Q: The target is an IraD/Gp25-like domain-containing protein from Comamonadaceae, and the binder is a 71-residue minibinder. These are the two chains.

Target: MMNVKTGRRLDYSAHISQSITDILTTPIGSRLMRRGYGSFIPQLIDQPMTDANILRLQAATAQAIMKHEPRTRLTRAALAFDASGRAVMQIERKDRGQASTRRQNISIQPGAGT

Starting binder: MKKYSKAQEKFQKLLVKFLDKVQDKFDNGDSEKVDKIVEKVFKAIEKAAKKKGASPEVFVKAFEKFVKAIE

This is the structural model for those sequences.
Amino acid sequence: MMNVKTGRRLDYSAHISQSITDILTTPIGSRLMRRGYGSFIPQLIDQPMTDANILRLQAATAQAIMKHEPRTRLTRAALAFDASGRAVMQIERKDRGQASTRRQNISIQPGAGT
Amino acid sequence: MKKYSKAQEKFQKLLVKFLDKVQDKFDNGDSEKVDKIVEKVFKAIEKAAKKKGASPEVFVKAFEKFVKAIE
């Protein structure tokens, strides 16, 4: 529950962040009632991490967010790797109704690739 | 590394322009048209990447072409 005295702006941004994470980590076709929902990221992350695949992952991120999360405008998507070597999508976005850009890191690799 | 950073920078600029154009069309109620544009763009980008393999410059050039086409 999110009613613990959090401000409306935090709830709004947190909902967008949750939505983005769900979109990027959901394979397209995996939701029976929403077969177009999700992204190509789960399929791409299984392929060799070439420079071209990194750009494909970044484009897939942009496509999926734009298609499924209209409350925000993506301004940057860059693939990075954390200390464990796992792929993390670093995004910058401007949420509708907010003045400043927000950053979000999304773990897009299941725990198998270290 | 230097070529990756250069292609990445150009990709980010194109991304901002692309999202701005498509978001405006969503706001104006053209959601079905936007879905087709988005599908075409990513299908074409995927085709370009598959055809030539791992060249980031080819990928960015393909993306640039599609950003221009939606203007």
């Amino acid at each position: 529950m999110m009613n613990v005295k959090t401000g409306r702006r935090l709830d709004y941004s947190a909902h967008i962040s949750q939505s983005i994470t769900d979109i990027l980590t959901t394979p397209i076709g995996s939701r029976l009632m929403r077969r177009g929902y999700g992204s190509f990221i789960p399929q791409l992350i299984d392929q060799p991490m070439t420079d071209a695949n990194i750009l494909r992952l970044q484009a897939a991120t942009a496509q999926a967010i734009m298609k499924h999360e209209p409350r925000t405008r993506l301004t940057r998507a860059a693939l990075a790797f954390d200390a464990s070597g796992r792929a993390v999508m670093q995004i910058e976005r401007k949420d509708r109704g907010q003045a400043s850009t927000r950053r979000q890191n999304i773990s897009i690799q299941p725990g198998a690739g270290t | 590394m230097k070529k990756y950073s250069k292609a990445q920078e150009k990709f980010q600029k194109l991304l901002v322009k692309f999202l701005d154009k498509v978001q405006d069309k969503f706001d104006n109620g053209d959601s079905e048209k936007v879905d087709k544009i988005v599908e075409k763009v990513f299908k074409a980008i995927e085709k370009a990447a598959k055809k030539k393999g791992a060249s980031p410059e080819v990928f960015v050039k393909a993306f640039e072409k599609f950003v221009k086409a939606i203007e």

How does the starting design sit on the target?

A: It is modelled as three helices joined by short loops, rich in lysine and glutamate, with hydrophobic residues spaced along each helix. The model doesn't settle on a docked position that can be trusted, so no contact can be assigned to any residue. Structures and binding effects alike are computed here, not measured. This design is the first incumbent, and each step is judged against the incumbent of the moment.

Q: The first step changes Gln12 to Asn in helix 1 and Ser31 to Ala in helix 2. Neither old residue has a contact we can rely on. Keep, cut, or indifferent?

A: Indifferent; predicted binding is flat, and the incumbent stays. The new residues have no dependable contacts either. Asn keeps the amide of Gln on a shorter side chain, which may be why little shifts.

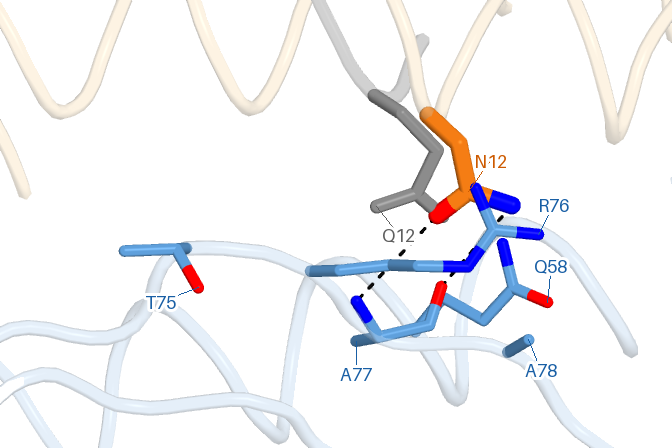
Gln12 to Asn in close-up, with the old side chain gray, the new one orange, and target residues Gln58, Thr75, Arg76, Ala77 and Ala78 blue. Throughout, dashed lines are the polar contacts of just the one model drawn; the description keeps to bonds found in a majority of the models.

Q: Next, two changes in helix 1: Val16 to Asn and Phe18 to Asp. The old pair has no assignable contacts. How would you describe the impact on binding?

A: Negative, most likely: the pair is predicted to bind worse, and the incumbent stays. The pose remains uncertain, so contacts can't explain it. A plausible reason is that two hydrophobic side chains give way to a polar one and a charged one, but the pair doesn't show which matters more.

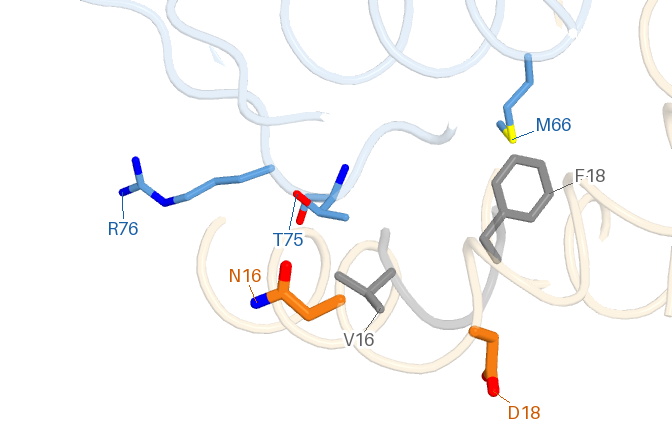
Close-up of Val16 to Asn and Phe18 to Asp, with target residues Met66, Thr75 and Arg76.

Q: Now Phe26 to Met, near the end of helix 1, with Ala54 to Gly in the loop before helix 3. What they touched is unknown. Does this raise binding?

A: It doesn't; predicted binding is about the same, and the incumbent stays. No reliable contacts appear. Met is still hydrophobic, so position 26 may simply keep its character.

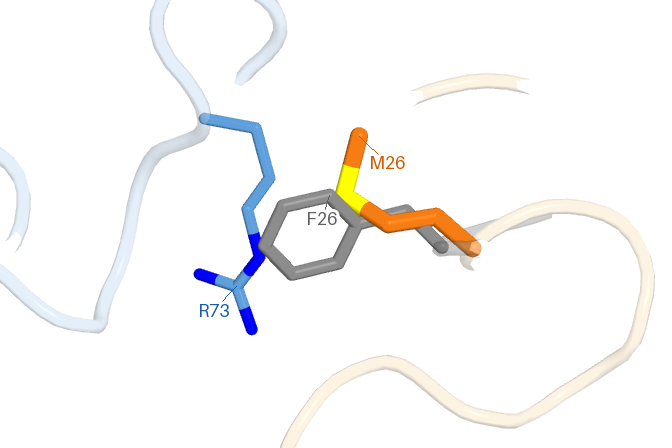
Close-up of Phe26 to Met, with the old binder laid onto the new pose and target residue Arg73 shown.

Q: Gln12 to Asn comes back, this time with Glu32 to Lys in helix 2. Again, the old residues have no trusted contacts. Is the variant better, worse, or the same as the incumbent?

A: The same, by prediction, so neither change is carried forward. The pose is still unresolved. Lys reverses the charge at position 32 with no visible effect, which hints that this position isn't critical.

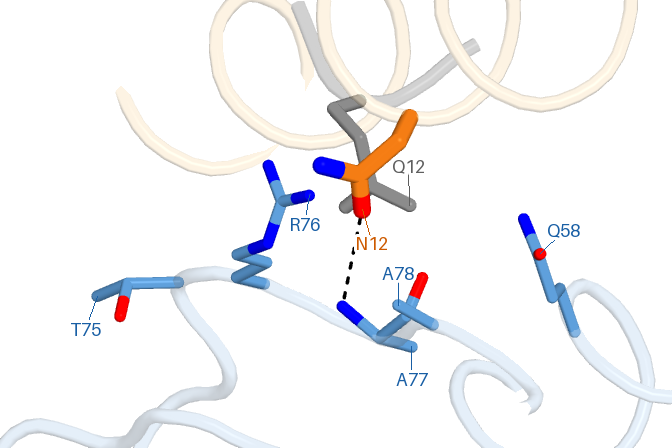
Close-up of Gln12 to Asn, with target residues Gln58, Thr75, Arg76, Ala77 and Ala78.

Q: Give me a call on Gln8 to Pro with Leu15 to Ile, both in helix 1, both without known contacts.

A: Cut; binding is predicted to worsen, and the incumbent stays. The model offers no contacts to explain it. Proline fits poorly inside a helix, so it is the likelier culprit, though the two changes aren't separated.

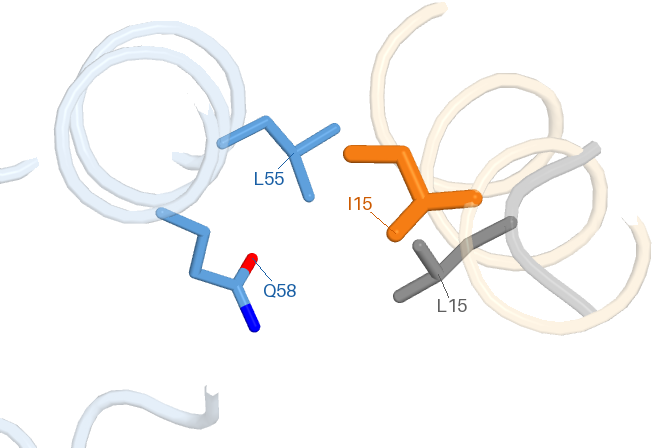
Close-up of Leu15 to Ile, with the old binder laid onto the new pose and target residues Leu55 and Gln58 shown.

Q: Phe11 to Gln and Phe18 to Tyr, also in helix 1. The old rings can't be placed against the target. What is the impact?

A: Negative, most likely; predicted binding is worse and the incumbent keeps both Phe residues. The new side chains can't be placed either. Both changes add polarity where there was a purely hydrophobic ring, which may be the cost.

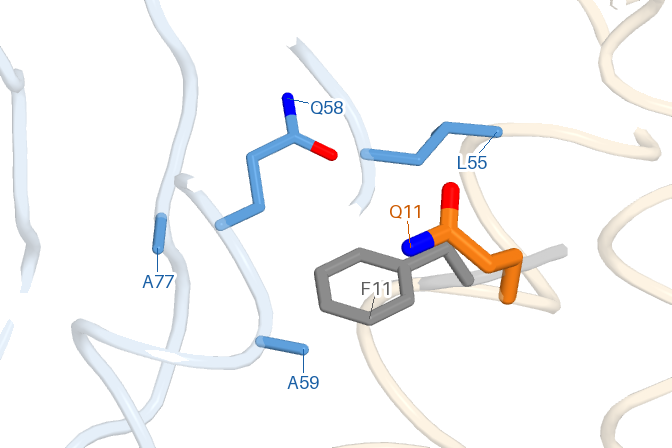
Close-up of Phe11 to Gln, with target residues Leu55, Gln58, Ala59 and Ala77.

Q: Say whether Tyr4 to Phe with Leu15 to Met raises binding. Both sit in helix 1, and their contacts are unresolved.

A: It doesn't; predicted binding is flat, and the incumbent stays. No contacts emerge. Both swaps are mild: Phe keeps the ring of Tyr without its hydroxyl, and Met stays hydrophobic like Leu.

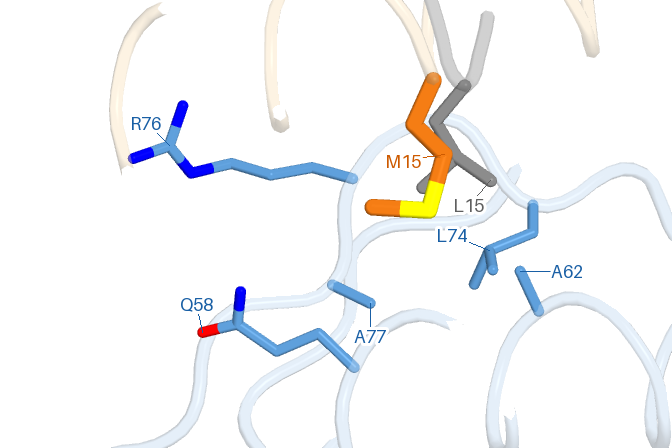
Close-up of Leu15 to Met, with target residues Gln58, Ala62, Leu74, Arg76 and Ala77.

Q: Phe11 to Asn and Gln23 to Asn, at two helix 1 positions with no established contacts. Better, worse, or the same?

A: About the same, by prediction, and the incumbent stays. That is surprising for the loss of a large aromatic residue at 11, and with no trustworthy pose the contacts can't explain it.

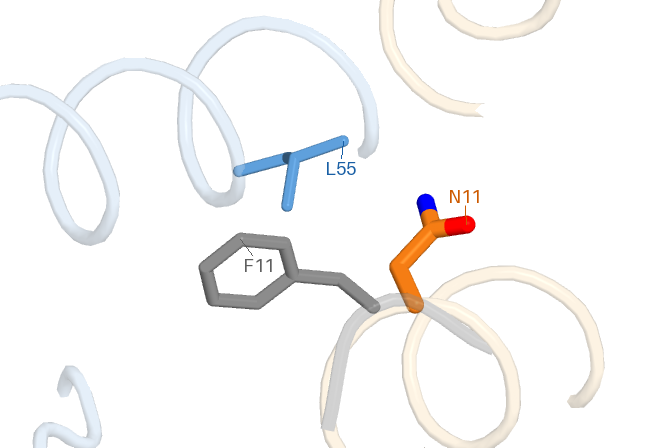
Close-up of Phe11 to Asn, with the old binder laid onto the new pose and target residue Leu55 shown.

Q: Position 11 again: Phe11 to Thr, with Phe26 to Tyr further along helix 1. Nothing is known of what either Phe touched. Keep, cut, or indifferent?

A: Cut; the pair is predicted to bind worse, and the incumbent stays. There are still no contacts to compare. Thr is much smaller than Phe and Tyr adds a hydroxyl, so either could contribute.

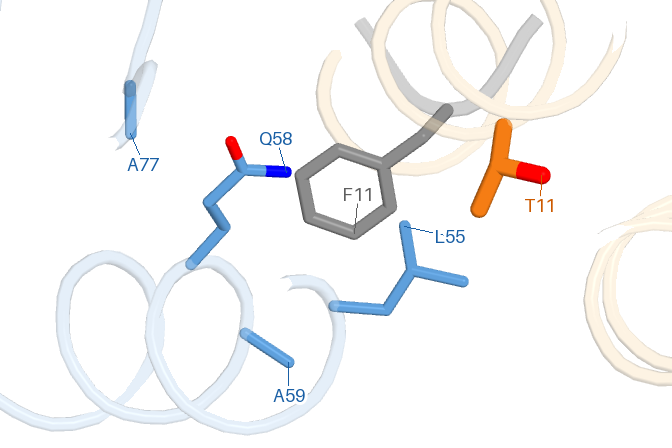
Close-up of Phe11 to Thr, with target residues Leu55, Gln58, Ala59 and Ala77.

Q: Phe42 to Asn in helix 2, with Ala54 to Met in the loop. Neither old residue has a defined partner. What would you expect?

A: A negligible impact, most likely; predicted binding is about the same, and the incumbent stays. Position 42 seems to accept a polar residue in place of Phe, though the unresolved pose doesn't say why.

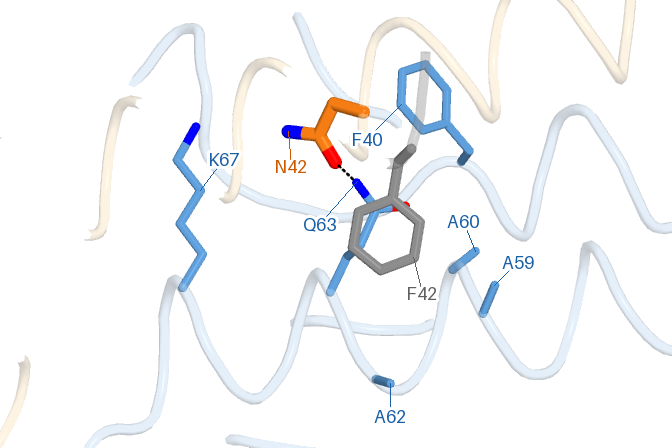
Close-up of Phe42 to Asn, with target residues Phe40, Ala59, Ala60, Ala62, Gln63 and Lys67.

Q: Phe11 to Gln returns, paired with Phe59 to Asp in helix 3. The old contacts are unknown. Does it raise binding?

A: It doesn't; it is predicted to lower it, and the incumbent stays. No new contacts can be named. Replacing two hydrophobic rings with a polar and a charged side chain is a reasonable explanation, with the blame unassigned.

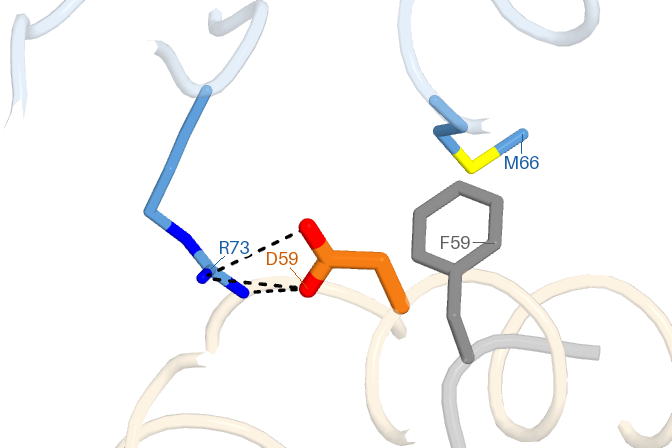
Close-up of Phe59 to Asp, with the old binder laid onto the new pose and target residues Met66 and Arg73 shown.

Q: Now Phe26 to Val in helix 1 and Phe59 to Ile in helix 3. As before, the incumbent's contacts here are undefined. Better, worse, or the same?

A: Far better, by prediction; both changes carry forward. The model now commits to a docked position, in which Ile59 rests against the target's Ala52 and Leu55, while Val26 has no lasting contact. Ile is smaller than Phe but still hydrophobic, which may suit that patch. The pair shares the credit.

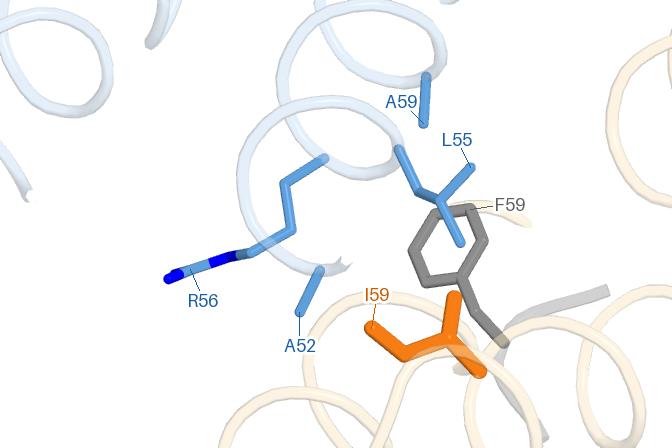
Close-up of Phe59 to Ile, with target residues Ala52, Leu55, Arg56 and Ala59.

Q: With a pose to read, take Gln23 to Leu in helix 1 and Pro56 to Ile at the start of helix 3. Gln23 lies against the target's Arg73, and Pro56 against its Asp51. Your call?

A: Cut; binding is predicted to worsen, and the incumbent stays. Leu23 trades Arg73 for Met66. Ile56 contacts Asp51 and Leu55, and its backbone hydrogen-bonds to Asp51. Elsewhere, Phe11 loses Ala59 and Phe18 loses Met66, and those losses may outweigh the gains.

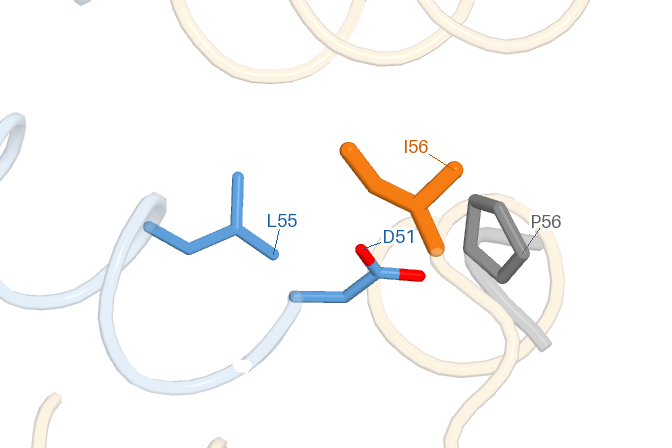
Close-up of Pro56 to Ile, with the old binder laid onto the new pose and target residues Asp51 and Leu55 shown.

Q: Phe42 to Leu in helix 2, with Ile59 back to Phe in helix 3. Phe42 sits against the target's Ala59 and Gln63, and Ile59 against Ala52 and Leu55. What is the impact?

A: Strongly negative, most likely: predicted binding is far worse, and the incumbent keeps Phe42 and Ile59. The docked position is no longer dependable, so no new contacts can be given. Phe59 may be too bulky for the site Ile59 fills, but Leu42 could also contribute.

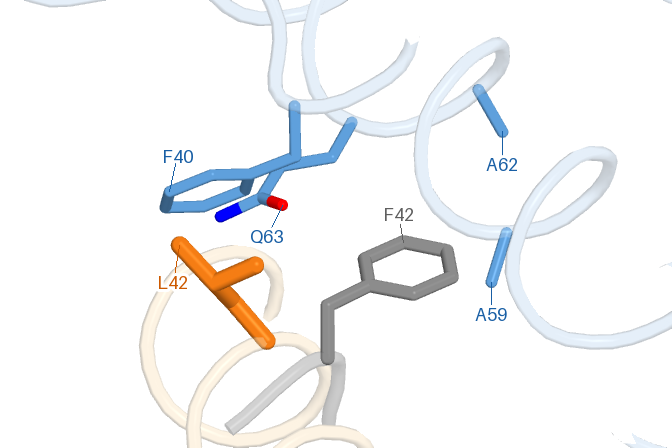
Close-up of Phe42 to Leu, with the variant laid onto the earlier design's pose and target residues Phe40, Ala59, Ala62 and Gln63 shown.

Q: Say whether Gln23 to Tyr with Phe42 to Gln raises binding. Gln23 still touches Arg73, and Phe42 still touches Ala59 and Gln63.

A: It does, by a large margin in the prediction, and both changes carry forward. Tyr23 reaches Met66, Arg73 and Leu74, and its side chain hydrogen-bonds to the backbone of Leu74. Gln42 keeps Gln63 and gains Phe40, while Ile45 loses Ala59. Tyr offers both an aromatic ring and a polar hydroxyl, which probably helps at this mixed surface, but the two changes aren't tested apart.

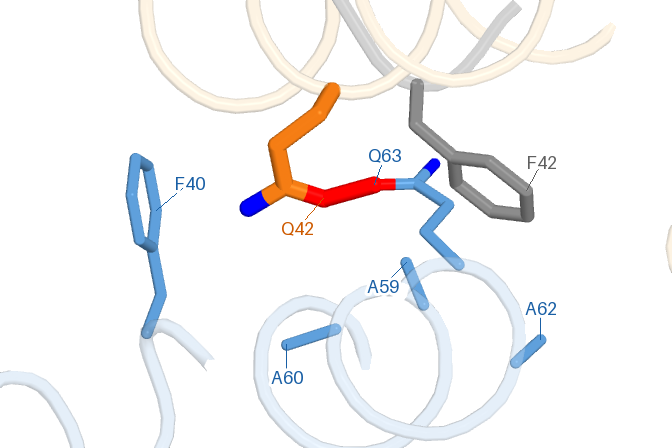
Close-up of Phe42 to Gln, with target residues Phe40, Ala59, Ala60, Ala62 and Gln63.

Q: Val16 to Ser in helix 1, with Ser55 to Thr in the loop. Val16 only grazes the target's Thr75, and Ser55 has a similarly faint touch on Ala52. Is this better, worse, or the same?

A: Better, by prediction, and both changes carry forward. Ser16 has no lasting contact, and Thr55 touches Ala52 as lightly as Ser did. Elsewhere, the backbone of Val38 gains a hydrogen bond to Gln63 and Gln42 reaches Ala60, while Ala49 loses Arg56 and Ile59 loses Ala52. These mixed shifts don't clearly explain the gain.

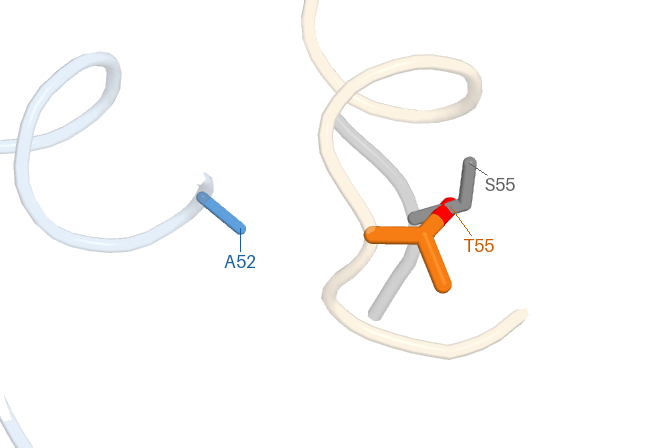
Close-up of Ser55 to Thr, with target residue Ala52.

Q: Which design stands as the overall best?

A: The one from that last step, carrying Val16 to Ser, Gln23 to Tyr, Phe26 to Val, Phe42 to Gln, Ser55 to Thr and Phe59 to Ile. It is predicted to bind far better than the start.

Final binder: MKKYSKAQEKFQKLLSKFLDKVYDKVDNGDSEKVDKIVEKVQKAIEKAAKKKGATPEVIVKAFEKFVKAIE

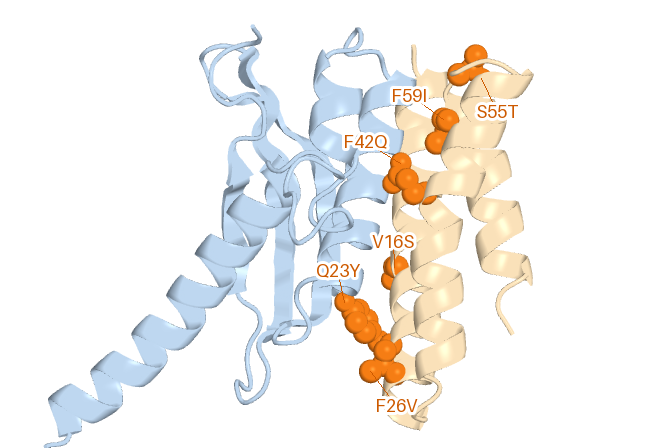
The whole final complex, with the target pale blue, the binder pale orange, and the side chains that differ from the start as orange spheres.

Q: So what does this target want from a binder?

A: The predictions favor a helix 1 that lays hydrophobic and aromatic side chains on the target: Phe11 against Leu55, Gln58 and Ala59, and Phe18, Leu19, Val22 and Tyr23 around Met66. Polar and charged residues work beside them: Gln8 hydrogen-bonds to Gln58, Gln12 to the backbone of Ala77, and Asp27 pairs with Arg73. Gln12 may be replaceable, since Asn there is flat twice.

In helix 2, Val38 and Val41 meet Gln63, Gln42 spans Phe40, Ala60 and Gln63, and Glu39 and Glu46 pair with the target's Lys67 and Arg56. In helix 3, Pro56 covers Asp51 and Ala52, and a mid-sized hydrophobic residue at 59 meets Leu55 and Arg56.

As for what to avoid, the predictions speak against Asp at 18 or 59, Pro at 8, Leu at 23, and Phe at 59 once the pose is set. Each was tested alongside another change, so these are leanings, not rules. Position 11 is less clear: Gln and Thr appear in losing pairs, yet Asn is flat.